A tyrosine projecting from a helix marked the centre of this site on a DinB family protein from Paenibacillaceae, between a mostly nonpolar patch and a charged loop. A 92-residue minibinder directed at it was mutated in successive rounds, each built on and compared with the current lead. All structures and binding effects described here were computed, not measured.

Target sequence: MEKKNFQPQAINSEILLRHWLGAIKYRFMTAISETERNFAAFDAGYGVRTPIEIVCHISQLLQNCYSTISGSPHVRLESKGWYEEAARLFDKIEQLDQVILQCLPDQSVIETLVQGPLTDVTSHLGQLTMLRRLAGTPVSHINYSQAMI

Starting binder sequence: QIELTKREVEVLARTSPRTQRMALHIFGFTPAEQDAIIEAAQRIAESGDFASAADDDEDDDEALARALAYAMRQLGYSDDEIERRILRFFRR

Co-folded model of the target and the binder:
């Protein structure tokens, strides 16, 4: 009657991390959609990073996760123009997704990546969305729990 | 008949489809619109033809945007729609 699956499905770190990366991608794509050209350099003051600096910083965090999982050397990312920075962030998400699929690290490494850089990425996406409001081009309301990831 | 600057053609030719798609996403184009415009842009980049000297005040982001606007014209978009969707962001 049931399928030949003889084990109940356990929570899988790989599946959870990859879904989280999908959510990060969705939030990023939403945060940059329909922006004015000047948004990339918007200066909110108070020592706040500009949107392009935030995007570059997120890319660096994702690159650091990739280097940790793959064992590859640390890479310091150089600044690019706005469209290339956005494309790079997208590519870094996909690169990280692929290395997780191919080479899931030990539990302790996963926990470090989750509490550190992946949480930082999510926080910075929130900052990017706040900057949209401050710049006068707010993101439209979205129910993220209902998004198709 | 093609009226692109040398810089615009060169930028388009060295810009990945991913960067082109990201730019179009930022402008608010749908995935279907992105697919069509990127295909037209690829044909333009492969021809390598241009009509005018480079605009030295144009940065690479503007050059890409104007090349994608040209691709829209090749697909039959009206000048008004191209202005509304892309070029208004680059008025001087």
């Amino acid at each position: 009657m049931e399928k030949k699956n003889f084990q109940p499905q356990a929570i899988n770190s790989e599946i959870l991390l990859r879904h989280w990366l999908g959510a990060i991608k969705y939030r990023f794509m939403t945060a940059i959609s329909e922006t004015e050209r000047n948004f990339a350099a918007f200066d909110a003051g108070y020592g706040v990073r500009t949107p392009i600096e935030i995007v570059c910083h997120i890319s660096q965090l994702l690159q650091n996760c990739y280097s940790t999982i793959s064992g590859s050397p640390h890479v310091r990312l150089e600044s690019k123009g706005w469209y290339e920075e956005a494309a790079r962030l997208f590519d870094k998400i996909e690169q990280l997704d692929q290395v997780i699929l191919q080479c899931l690290p030990d539990q302790s490494v996963i926990e470090t990546l989750v509490q550190g850089p992946l949480t930082d990425v999510t926080s910075h996406l929130g900052q990017l969305t706040m900057l949209r409001r401050l710049a006068g081009t707010p993101v439209s309301h979205i129910n993220y729990s209902q998004a198709m990831i | 008949q093609i009226e692109l600057t040398k810089r615009e053609v060169e930028v388009l030719a060295r810009t990945s489809p991913r960067t082109q798609r990201m730019a179009l996403h930022i402008f608010g184009f749908t995935p279907a619109e992105q697919d069509a415009i990127i295909e037209a842009a690829q044909r333009i980049a492969e021809s390598g033809d241009f009509a005018s000297a480079a605009d030295d005040d144009e940065d690479d982001d503007e050059a890409l945007a104007r090349a994608l606007a040209y691709a829209m014209r090749q697909l039959g978009y009206s000048d008004d729609e191209i202005e509304r969707r892309i070029l208004r962001f680059f008025r001087r």

Round 1 introduced Gly28Phe in a binder loop, where the glycine only grazed target Glu34. The modelled interaction got much weaker. The ring lay against target Ser33 and Glu34, while binder Arg18 lost its packing with target Ala87 and Phe90, suggesting that a bulkier, less flexible loop shifted the adjoining helix.

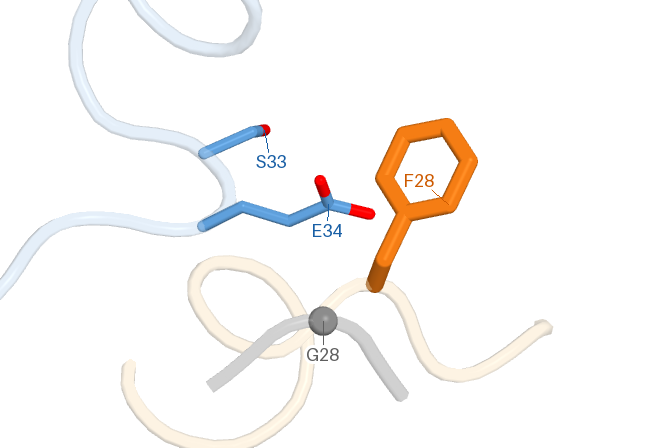
Gly28Phe beside target Ser33 and Glu34, with the old side chain gray, the new one orange and target residues blue. Here and below, any dashes link polar atoms that lie close in one sampled model; the text goes by what most predictions agree on, which may be fewer bonds.

Round 2 made Phe89Pro in binder helix 5, replacing a ring that rested on target Glu36. Predicted affinity was essentially unchanged, and the starting design remained the lead. Binder Pro89 and Arg92 formed backbone hydrogen bonds with target Arg37 and Asn38, respectively, and Arg92 paired with target Glu36. Losing the salt bridge from binder Glu62 to target Arg37 may have offset these gains.

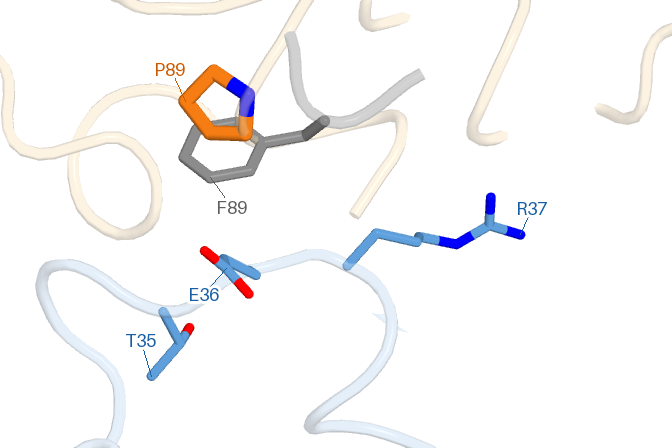
Phe89Pro with target Thr35, Glu36 and Arg37.

In round 3, Thr15Ser removed a methyl group from a binder loop residue with no persistent target contact. It was predicted to boost binding and was carried forward. Ser15 also stayed off the target. Binder Asp61 gained packing with target Trp82 and binder Met22 left target Ile32, but both shifts had occurred in round 1, so they did not explain the gain.

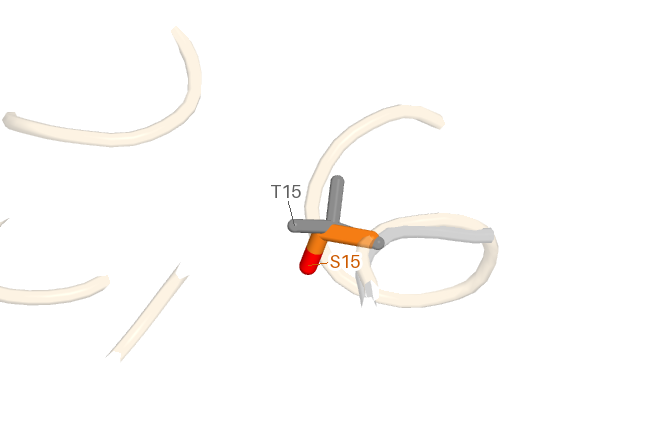
Thr15Ser, with no target residue near enough to draw.

Round 4 tested Asp80Glu at a helix 5 position lacking stable target contacts. The computed effect was neutral, and the mutation was dropped. Glutamate preserved the charge and likewise left the target unengaged.

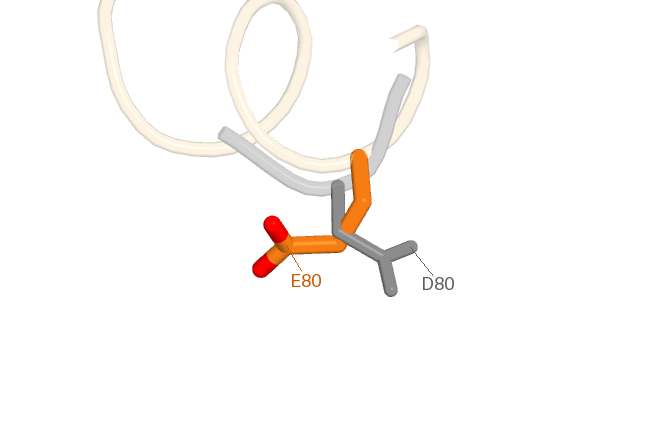
Asp80Glu, with no target residue within drawing range.

Round 5 combined Phe89Pro+Phe90Leu, replacing rings that touched target Glu36 and Arg37, respectively. Predicted affinity increased, and this design became the current lead. The Pro89 and Arg92 contacts of round 2 reappeared, Leu90 still lay against target Arg37, and no salt bridge was lost. The smaller leucine may have helped the binder's tail settle, although it was never tested alone.

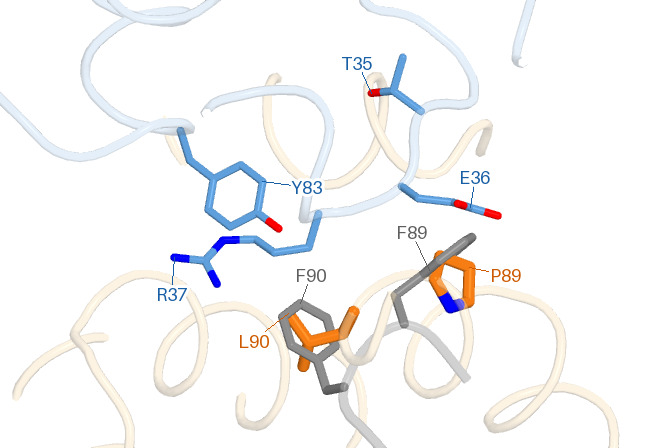
Phe89Pro+Phe90Leu with target Thr35, Glu36, Arg37 and Tyr83.

Round 6 applied Ile26Val+Asp61Glu. Binder Ile26, in helix 2, nestled against target Ile32, Trp82 and Tyr83 and shared backbone hydrogen bonds with Glu34 and Thr35. Binder Asp61, in helix 4, paired with target Arg37, contacted Gly81 through Tyr83 and hydrogen-bonded to the Trp82 backbone. The combination was computed to be unfavorable. The hydrogen bonds survived, but the salt bridge and both residues' packing with Trp82 disappeared, suggesting that side-chain length mattered at one or both positions.

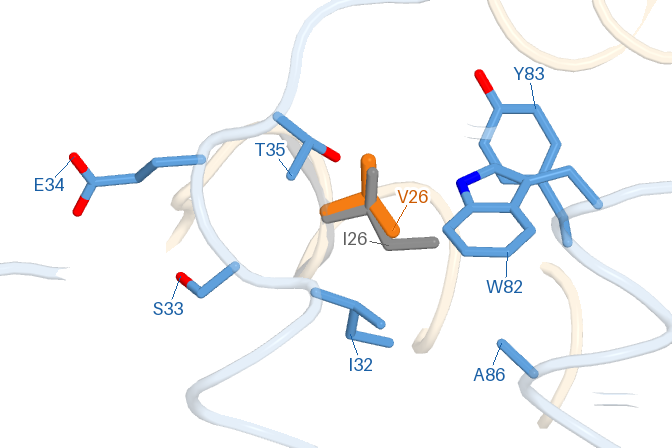
Ile26Val among target Ile32, Glu34, Thr35, Trp82 and Tyr83.

Met22Ala, in round 7, shortened a helix 2 side chain that spanned target Phe28, Met29, Ala86, Ala87 and Phe90. Modelled binding hardly changed, and the lead kept its methionine. Alanine still reached the last three of those residues, so the longer reach appeared dispensable.

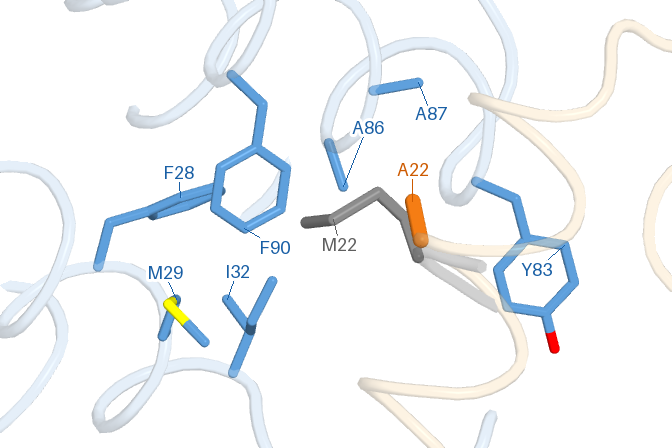
Met22Ala facing target Phe28, Met29, Ala86, Ala87 and Phe90.

Round 8 made Met22Ile+Asp61Asn, altering that same methionine and the aspartate paired with target Arg37. Together they were predicted to diminish binding. Ile22 missed target Phe28, while Asn61 hydrogen-bonded to target Glu84 and the Trp82 and Tyr83 backbone but could not form the salt bridge. Either the lost charge or a β-branched residue in the helix could have been responsible.

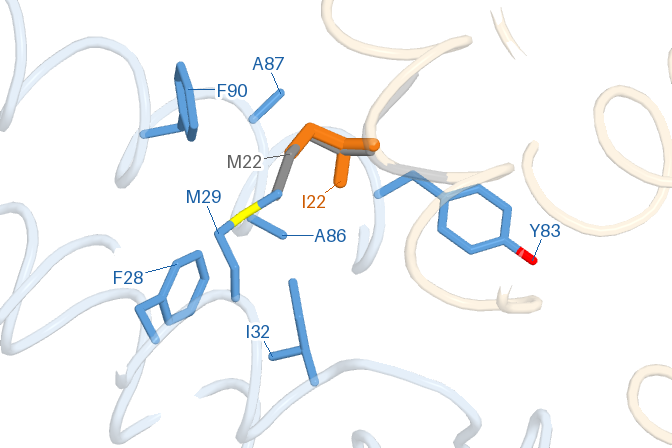
Met22Ile near target Phe28, Met29, Ala86, Ala87 and Phe90.

Round 9 introduced His25Asp+Pro89Arg. Binder His25, in helix 2, lay against target Met29, Ile32 and Ser33 and hydrogen-bonded to the Met29 backbone, while binder Pro89 met the backbone of target Arg37. Predicted affinity decreased sharply. Arg89 preserved its backbone bond, but Asp25 kept only packing with Met29, and binder Ile26 lost its bond to target Thr35. Aspartate cannot normally donate a hydrogen bond to a backbone carbonyl, a plausible cause, though the mutations were not separated.

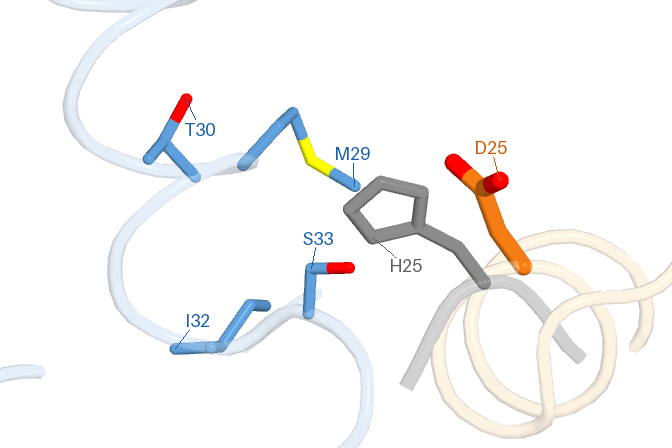
His25Asp with target Met29, Thr30, Ile32 and Ser33.

In round 10, Met22Val+Ala23Leu changed the methionine on the target's nonpolar patch and the neighbouring alanine, which abutted target Tyr83. The pair was computed to be highly unfavorable. No reliable bound arrangement emerged, so crowding of the tyrosine by leucine remained conjecture.

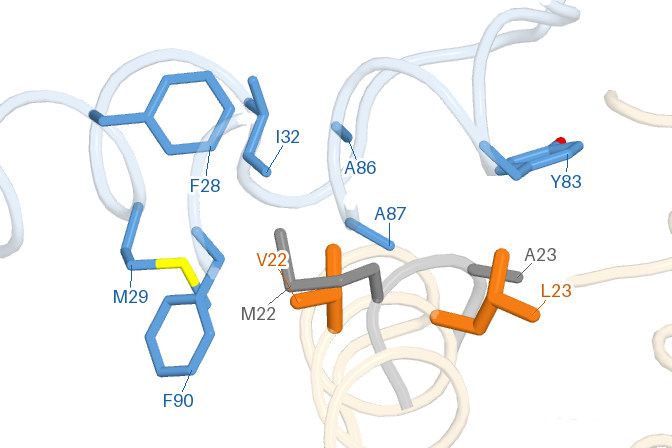
Met22Val+Ala23Leu with target Met29, Ile32, Tyr83, Ala86 and Phe90.

Round 11 tested Ala23Ser, adding a hydroxyl to the side chain against target Tyr83. The modelled interaction weakened. Serine maintained the contact, and binder His25 gained a backbone hydrogen bond to target Ser33, but burying a polar group beside the ring probably cost more.

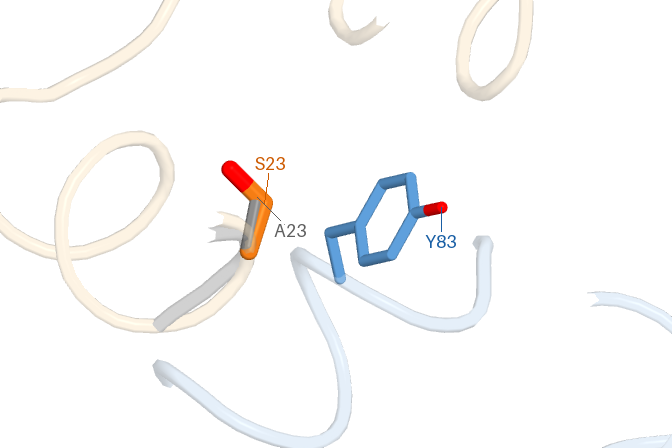
Ala23Ser against target Tyr83.

Round 12 brought Arg18Phe+Leu90Gln. Binder Arg18, in helix 2, stretched across target Ala87 and Phe90 and formed salt bridges with Asp91 and Glu94, while binder Leu90 leaned on target Arg37. Computed affinity decreased. Phe18 retained the packing without the salt bridges, Gln90 moved to target Glu36, and target Arg37 lost its bonds to binder Asp59 and Pro89 while finding other partners. Poorer charge pairing was a likely cause, though neither mutation was isolated.

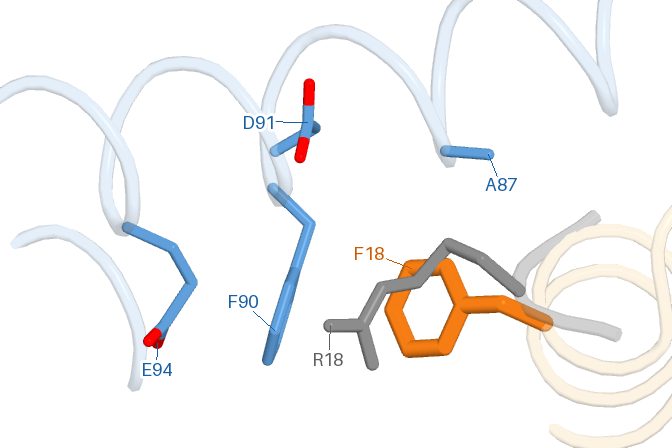
Arg18Phe with target Ala87, Phe90, Asp91 and Glu94.

Ala36Pro, in round 13, altered a binder helix 3 residue with no lasting target contact. Predicted binding stayed about level, and the lead was retained. Proline also made no steady contact, and binder Met22 lost touch with target Phe28 at no apparent cost.

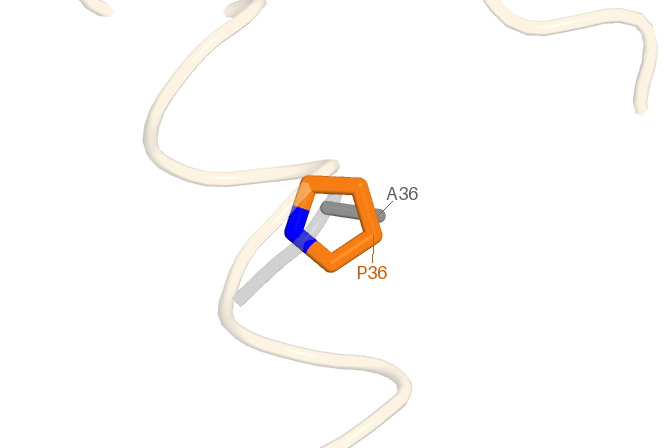
Ala36Pro, with no target residue close enough to show.

Round 14 placed Met22Phe where methionine covered the nonpolar patch running from target Phe28 to Phe90. This was predicted to diminish binding. The ring kept every contact except Phe28. Since alanine had also lost that one without penalty, rigid bulk was the likelier problem.

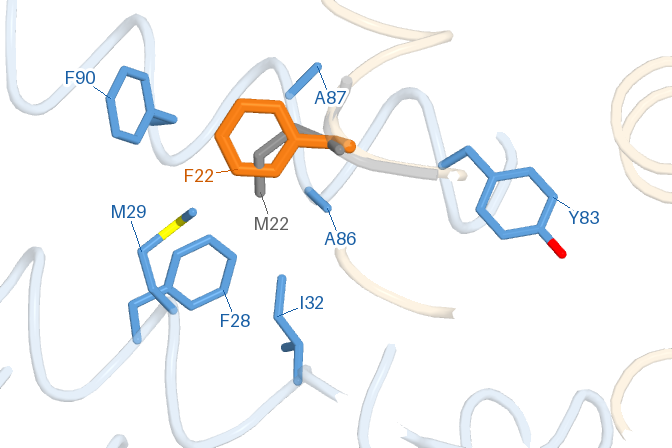
Met22Phe beside target Phe28, Met29, Ala86, Ala87 and Phe90.

Round 15 made Thr19Ile in helix 2, where threonine touched target Tyr83 and Glu84. The modelled interaction became far weaker. Isoleucine kept both contacts, but binder Arg18 lost target Phe90 and Glu94, and the binder's N-terminal residues now met target Arg37. The larger, nonpolar side chain may have reoriented the binder.

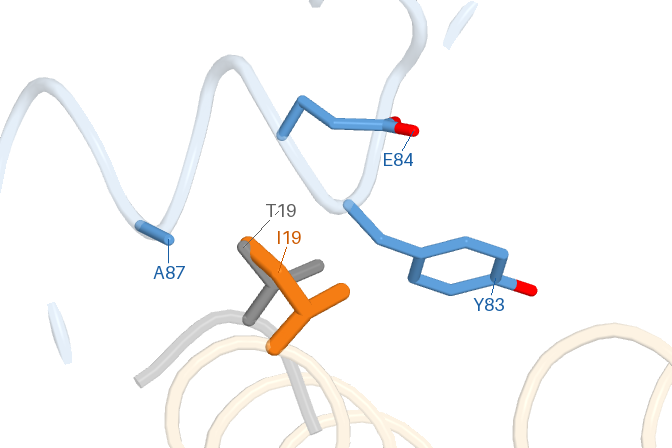
Thr19Ile with target Tyr83, Glu84 and Ala87.

Round 16 combined Met22Glu+Phe27Ile, replacing helix 2 residues that contacted the nonpolar patch and target Tyr83, respectively. A large decrease in predicted affinity followed. Glu22 sat against target Ala86, Ala87 and Phe90, Ile27 only brushed target Glu34 and Tyr83, and binder Pro89 lost its backbone bond. A charge in nonpolar surroundings and lost aromatic packing could both have contributed.

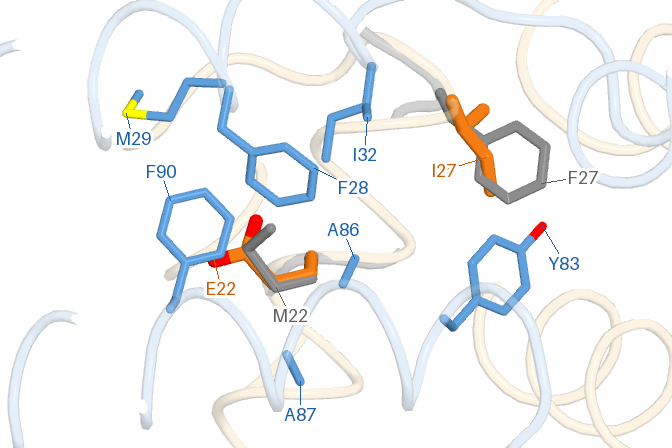
Met22Glu+Phe27Ile with target Met29, Ile32, Tyr83, Ala86, Ala87 and Phe90.

The best design overall was the lead from round 5, Thr15Ser+Phe89Pro+Phe90Leu. Its interface was modelled with confidence, and its predicted binding was much stronger than that of the starting design.

Final binder sequence: QIELTKREVEVLARSSPRTQRMALHIFGFTPAEQDAIIEAAQRIAESGDFASAADDDEDDDEALARALAYAMRQLGYSDDEIERRILRPLRR

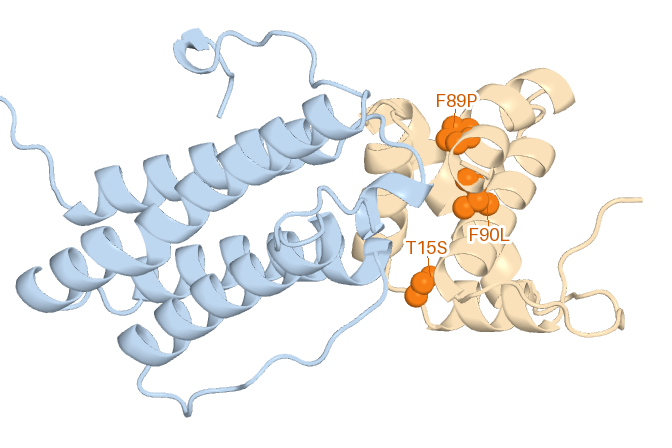
The final complex, with the target pale blue, the binder pale orange and side chains differing from the start as orange spheres.

Overall, the predictions favored a binder helix fitted closely around target Tyr83, with small Thr19 and Ala23 and larger hydrophobic Ile26 and Phe27. Binder position 22 accepted methionine or alanine. The favored polar contacts, supported mainly by paired mutations, linked binder His25 to the target Met29 backbone, binder Arg18 to target Asp91 and Glu94, and binder Asp59 and Asp61 to target Arg37. In the binder's tail, Pro89 and Leu90 were favored together, lying with Arg92 along target Glu36 through Asn38, while binder Ser15 helped for unclear reasons. The predictions argued against added bulk at binder positions 19, 22 and 28, a hydroxyl at 23, and combinations that charged position 22, replaced His25 or removed salt bridges.